A glutamate sits between a valine and a phenylalanine in a helical stretch of the target, a stress responsive protein from Bacteroidota, with a lysine and an arginine roughly a turn away on either side. The binder is a 124-residue nanobody, numbered sequentially along its chain, and its three binding loops are CDR1, CDR2 and CDR3. All structures and changes in binding described here are computed, not measured in the lab.

Target sequence: MVQHIVMWKLNDSLEGKNKETLGKELKSQLLLLKEKIKEIVTLEVGLNSAYPERNHDIVLVITFKNFADLDVYAKHPEHVKVVEFVRSITHSRSAVDYEY

Starting nanobody: QVQLVESGGSLVQPGGSLRLSCAASGRTESIISEGWFRQAPGKEREFVAAIGLIIGIINYADSAKGRFTLSRDNTKNTVYLQMNSLKPDDTAVYYCAALDLKGSPDWDFNPYYWGQGTQVTVSS

The starting nanobody has no reliable placement on the target. Each round makes one or two replacements in the baseline, the best design so far, and is judged against it.

Round 1 tests p.Gly52Ala/p.Ser104Ala, and the predicted effect on binding is a reduction. The binder gains a methyl group in CDR2 and loses a hydroxyl in CDR3. Neither the old nor the new design docks convincingly, so contacts cannot explain the difference, and the baseline stays.

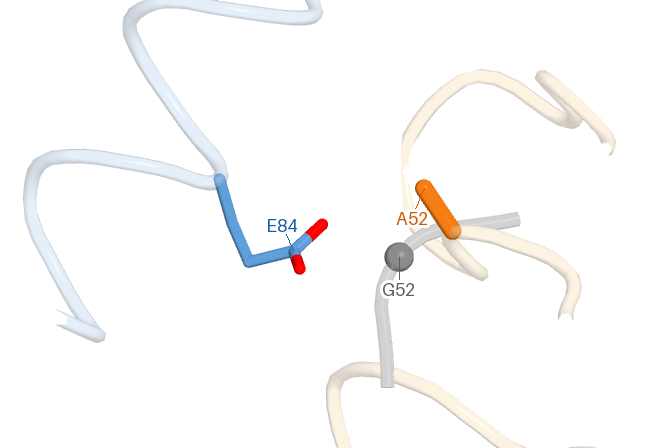
The p.Gly52Ala replacement near target Glu84, with the old side chain in gray, the new one in orange and target residues in blue. Throughout, dashed lines are the polar contacts of just the one model drawn; the description keeps to bonds found in a majority of the models.

In round 2, the sequence containing p.Ile32Glu/p.Ile54Glu is predicted to bind more loosely. Hydrophobic side chains in CDR1 and CDR2 both become acidic. Such charges are costly to bury, but the complex remains too uncertain to show whether that matters here, and the pair is dropped.

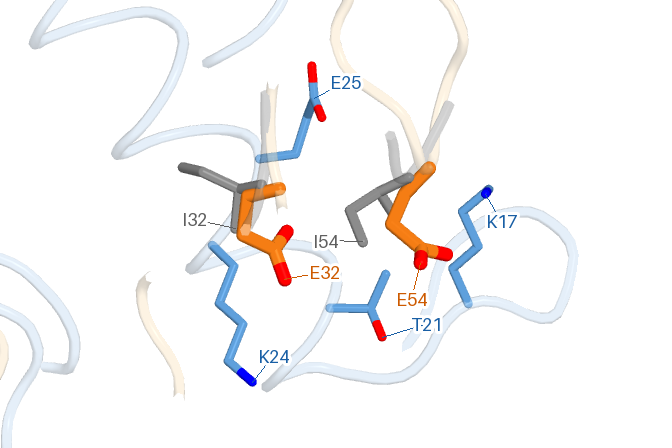
The p.Ile32Glu/p.Ile54Glu replacements with target Lys17, Thr21, Lys24 and Glu25, the old binder overlaid on the new pose.

For round 3, consider p.Asn59Asp/p.Trp107Phe, which is expected to worsen binding. An amide in CDR2 becomes an acid, and an aromatic ring in CDR3 shrinks. There are still no trustworthy contacts to tell their effects apart, and neither is kept.

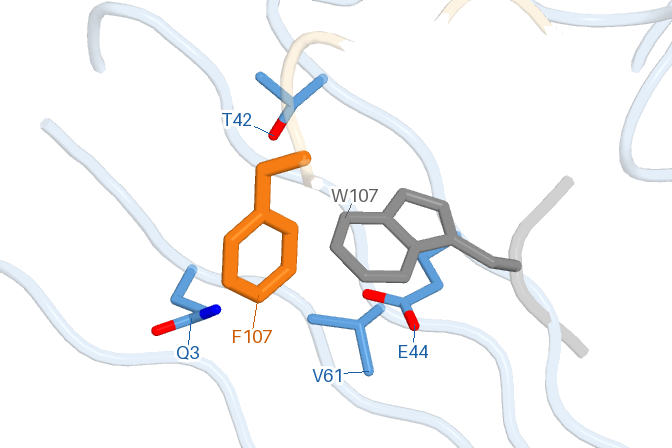
The p.Trp107Phe replacement with target Gln3, Thr42, Glu44 and Val61, the old binder overlaid on the new pose.

Round 4 brings p.Gly52His/p.Pro105Thr, whose computed effect is a reduction in binding. Histidine adds a polar ring to CDR2, while threonine frees the CDR3 backbone from the constraint of proline. The binder's position stays unresolved, and the pair is set aside.

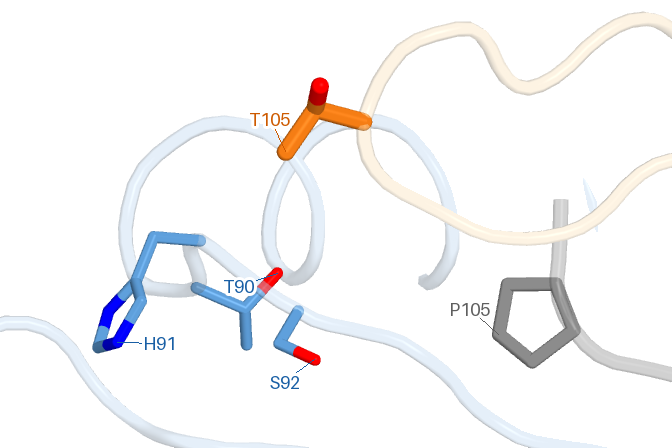
The p.Pro105Thr replacement with target Thr90, His91 and Ser92, the old binder overlaid on the new pose.

In round 5, the sequence with p.Gly52Ala alone is modelled as binding more loosely. This isolates half of round 1 and shows that the methyl group is unhelpful by itself, though no dependable structure says why. Glycine stays.

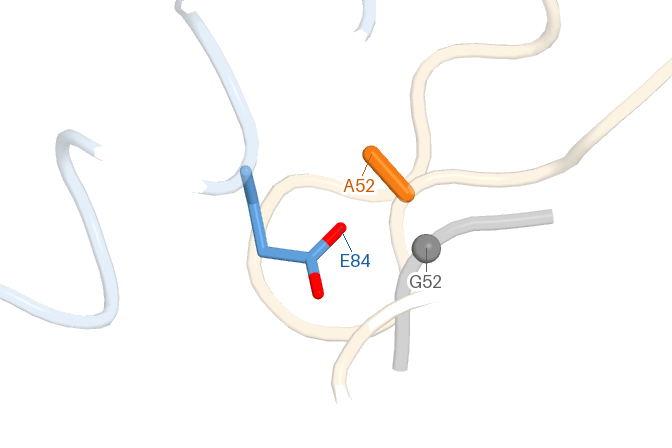
The p.Gly52Ala replacement near target Glu84.

For round 6, consider p.Gly52Asp, which worsens predicted binding. A short, negatively charged side chain at this CDR2 position also leaves the binder without a settled place on the target, and it is not carried forward.

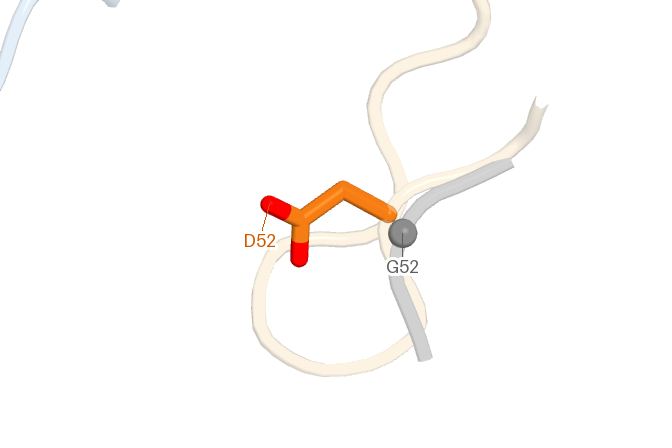
The p.Gly52Asp replacement, the old binder overlaid on the new pose, with no target residue close enough to draw.

Round 7 tests p.Ile32Val, and the expected effect on binding is a reduction. Valine keeps the branched, hydrophobic character of this CDR1 residue but is a carbon smaller. With both complexes uncertain, the loss cannot be traced to a contact, and isoleucine stays.

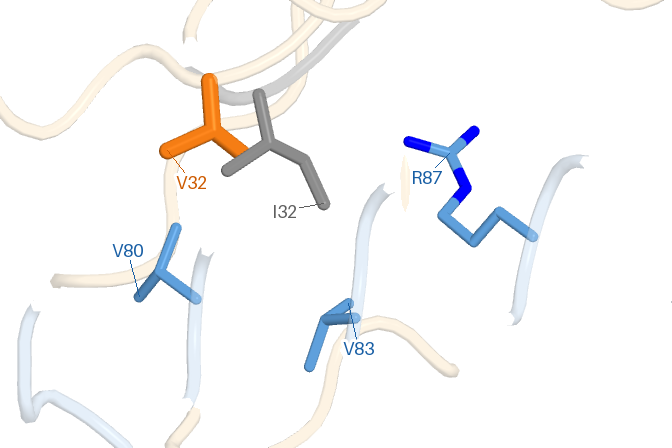
The p.Ile32Val replacement with target Val80, Val83 and Arg87.

In round 8, the sequence containing p.Gly52Tyr/p.Ser104Ala is predicted to bind far more tightly. A defined complex appears, with the binder's Tyr52 lying against Glu84, Arg87 and Ser88 on the target helix. A broad ring can cover the carbon-rich stems of glutamate and arginine while its hydroxyl tolerates their polar surroundings.

The binder's Ala104 makes no consistent contact, and the same replacement did not rescue round 1. Tyrosine is therefore the likelier cause, although this round does not separate the two. Both enter the baseline.

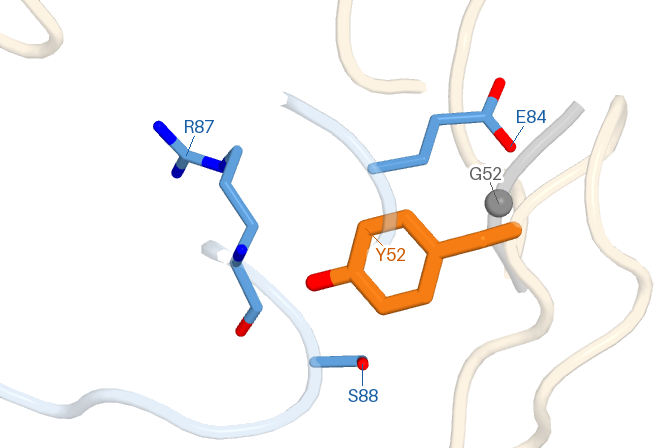
The p.Gly52Tyr replacement with target Glu84, Arg87 and Ser88.

For round 9, consider p.Ile54Leu, which is expected to leave binding about the same. In CDR2, Ile54 rests against the target's Lys81 and Glu84 and hydrogen bonds to Glu84 through its backbone. Leucine preserves all of this and also reaches target Val80. A backbone bond does not require a particular side chain, which may be why the two isomers perform alike. The baseline keeps isoleucine.

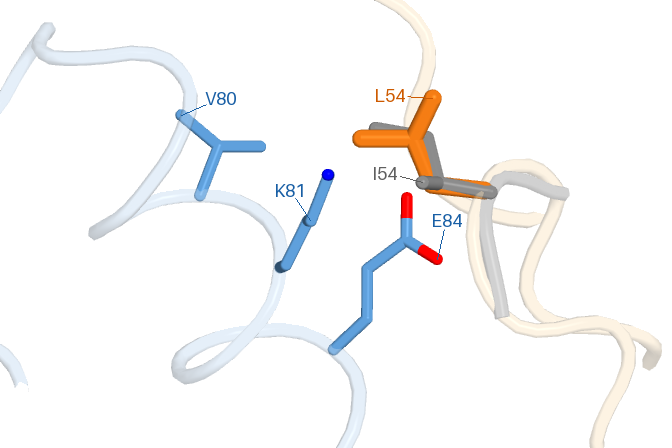
The p.Ile54Leu replacement with target Val80, Lys81 and Glu84.

Round 10 brings p.Ile32Phe, and the computed effect is a large reduction in binding. The binder's Ile32 touches target Glu84, whereas with phenylalanine the complex can no longer be placed reliably. The rigid ring may be too bulky for the space beside the helix. Since valine also fared worse, albeit in an undocked design, isoleucine looks the best fit of those tried, and it stays.

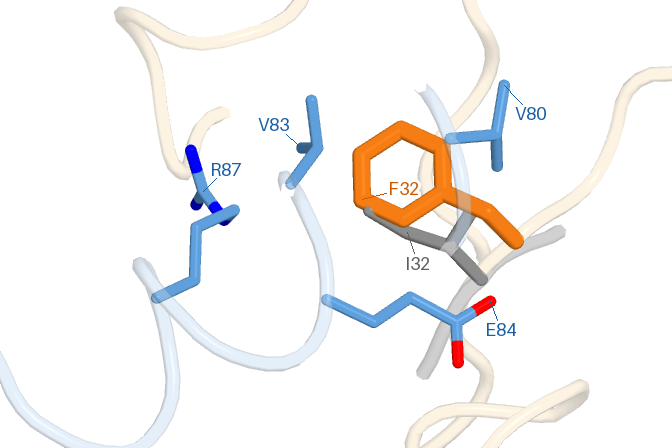
The p.Ile32Phe replacement with target Val80, Val83, Glu84 and Arg87.

In round 11, the sequence containing p.Asn59Tyr is modelled as binding much more loosely. Asn59 in CDR2 sits against target Ser88 and hydrogen bonds to its backbone, and with tyrosine the docking becomes uncertain. A compact amide suits the exposed backbone at the end of a helix, while a long ring probably cannot offer a bond at the same distance. Asparagine is retained.

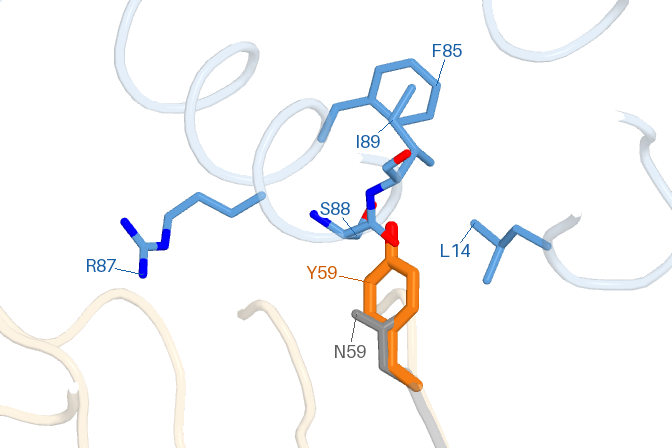
The p.Asn59Tyr replacement, overlaid on the earlier pose, with target Leu14, Phe85, Arg87, Ser88 and Ile89.

For round 12, consider p.Tyr52Glu/p.Gly103Gln, which greatly worsens predicted binding. The binder gives up the ring that covers target Glu84, Arg87 and Ser88, and no stable arrangement takes its place. An acid so close to Glu84 could be repelled. Gly103 in CDR3 has no regular target contact, but replacing it could alter the loop's shape, so neither change can take the blame alone. Both are dropped.

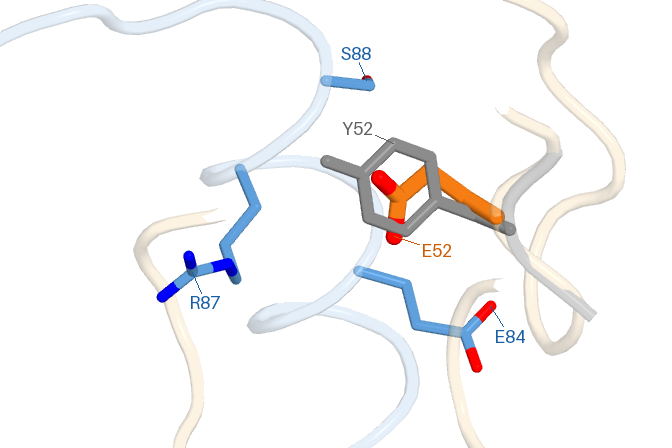
The p.Tyr52Glu replacement, overlaid on the earlier pose, with target Glu84, Arg87 and Ser88.

Round 13 tests p.Trp107Tyr, and the predicted effect on binding is an improvement. Trp107 in CDR3 touches the target's Val83, Val86, Arg87 and Arg93. Tyrosine keeps only the contact with Arg93, and the binder's Leu99 also loses touch with Arg87. These losses do not explain the gain. The smaller ring may let the binder seat differently, and in the new complex its Tyr52 does hydrogen bond to the backbone of Arg87. Tyr107 joins the baseline.

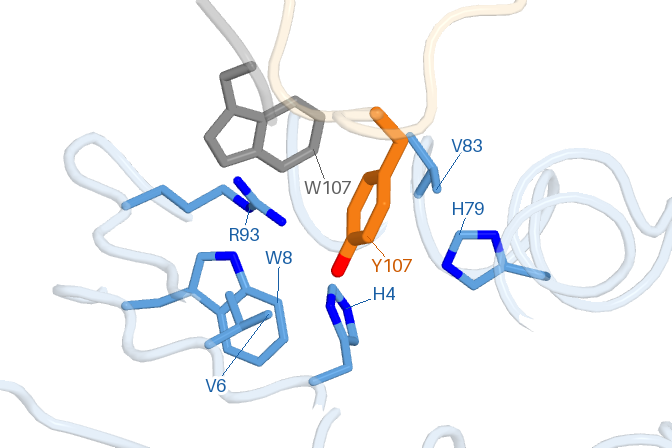
The p.Trp107Tyr replacement with target His4, Val6, Trp8, His79, Val83 and Arg93, the old binder overlaid on the new pose.

In round 14, the sequence containing p.Tyr52Asn/p.Ile57Leu is expected to bind far more loosely. Before the change, Tyr52 supplies its ring contacts and the bond to Arg87, while Ile57, also in CDR2, nestles against the target's Leu14, Phe85 and Ser88. Afterwards the binder has no credible placement. Asparagine probably lacks the reach of tyrosine, and leucine's different branching could fit the hydrophobic patch less well. Their shares are unknown, and neither is kept.

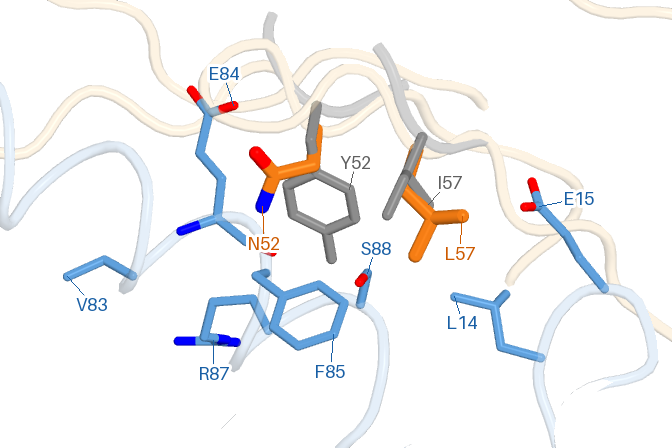
The p.Tyr52Asn/p.Ile57Leu replacements, overlaid on the earlier pose, with target Leu14, Glu84, Phe85, Arg87 and Ser88 among those drawn.

For round 15, consider p.Tyr52Ala, which sharply worsens computed binding. Removing the ring and hydroxyl takes away what covers target Glu84, Arg87 and Ser88 and bonds to the Arg87 backbone, and the complex loses its definition. This single replacement shows that the baseline depends on Tyr52, even with Ala104 present. Tyrosine stays.

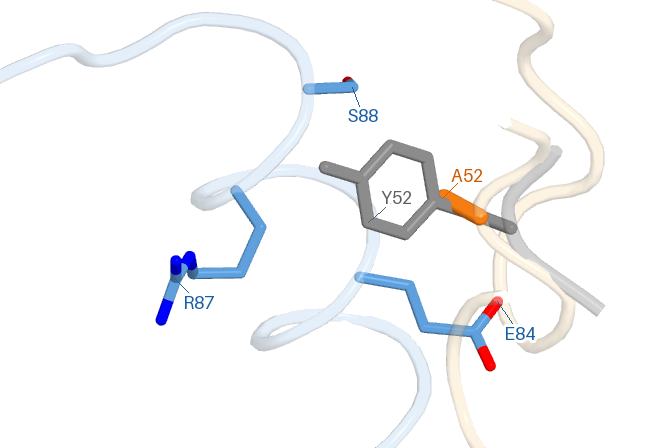
The p.Tyr52Ala replacement, overlaid on the earlier pose, with target Glu84, Arg87 and Ser88.

Round 16 brings p.Ser33Glu, whose modelled effect is a large reduction in binding. Ser33 in CDR1 has no lasting contact with the target, yet glutamate leaves the docking unresolved, so lost contacts are not the explanation. A longer, charged side chain might disturb the neighboring binder loops. The baseline is unchanged.

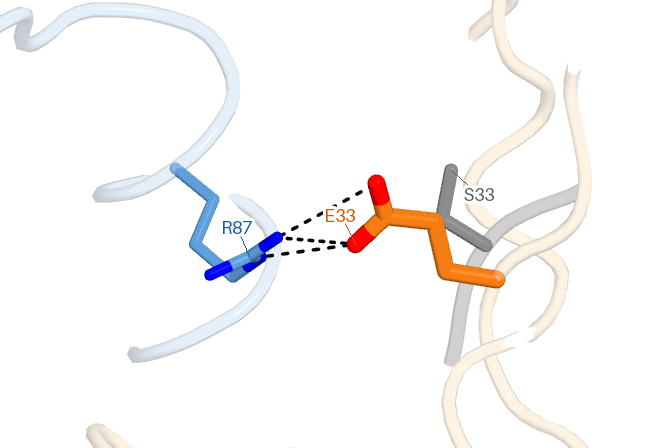
The p.Ser33Glu replacement near target Arg87.

In round 17, the sequence containing p.Pro105Tyr is predicted to bind more tightly. Pro105 in CDR3 does not engage the target consistently, whereas tyrosine reaches Arg93 on a target strand. Aromatic rings pair well with the flat, positive end of arginine, which plausibly accounts for the gain. Removing proline may also relax the loop, though threonine brought no benefit alongside histidine in round 4. Tyr105 is carried forward.

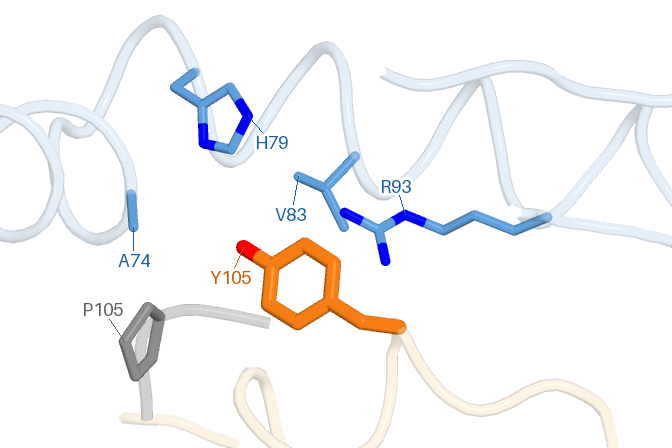
The p.Pro105Tyr replacement with target Ala74, His79, Val83 and Arg93, the old binder overlaid on the new pose.

For round 18, consider p.Tyr52Ala on this updated baseline, which is expected to worsen binding greatly. This time the binder stays docked, and its Tyr105 gains a contact with target Val83. However, Ala52 touches only Glu84, losing Arg87, Ser88 and the hydrogen bond. The revised CDR3 seems able to hold the binder in place but cannot make up for the missing ring, so Tyr52 is kept.

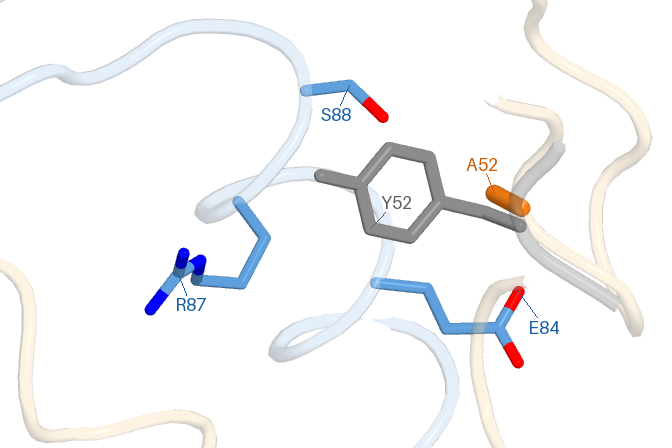
The p.Tyr52Ala replacement with target Glu84, Arg87 and Ser88.

The best design overall comes from round 17 and carries p.Gly52Tyr/p.Ser104Ala/p.Pro105Tyr/p.Trp107Tyr. It is predicted to bind far better than the starting nanobody, although confidence in its interface is only moderate.

Final nanobody: QVQLVESGGSLVQPGGSLRLSCAASGRTESIISEGWFRQAPGKEREFVAAIYLIIGIINYADSAKGRFTLSRDNTKNTVYLQMNSLKPDDTAVYYCAALDLKGAYDYDFNPYYWGQGTQVTVSS

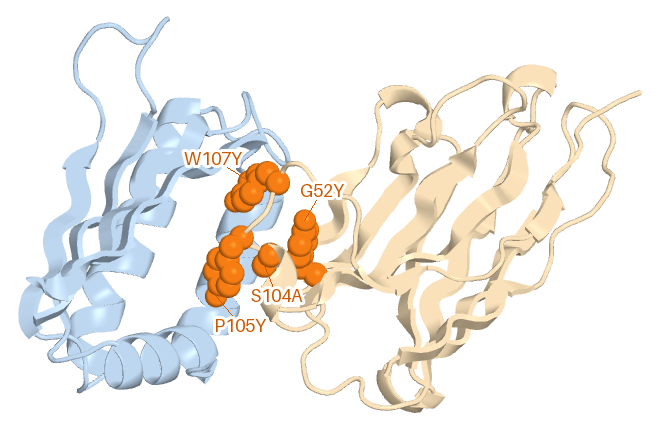
The whole final complex, with the target in pale blue, the binder in pale orange and side chains that differ from the start as orange spheres.

The predictions favor a binder that wraps CDR2 around the target helix at Glu84. The best-supported requirement is tyrosine at binder position 52, covering Glu84, Arg87 and Ser88 and bonding to the Arg87 backbone. Next to it, the backbones of Leu53, Ile54 and Ile55 hydrogen bond to Glu84. Aliphatic side chains suit the surrounding surface: the binder's Ile54, Ile55 and Ile57 together cover target Val80, Lys81, Phe85 and Leu14, with leucine equally acceptable at 54. Isoleucine is favored at binder position 32 beside Glu84, and a compact amide at 59 for the Ser88 backbone.

In CDR3, the predictions favor tyrosines at 105 and 107, both against target Arg93. In the final complex, Tyr107 also lies along Arg87, Thr90, His91 and Ser92 and hydrogen bonds to Thr90. The binder's Leu101 covers Val80 and Val83, and the backbone of its Ala104 bonds to Arg87, though neither residue is tested alone. The modelled results argue against small or acidic residues at binder position 52, aromatic bulk at 32 or 59, and glutamate at 33, even though the serine there makes no regular contact with the target.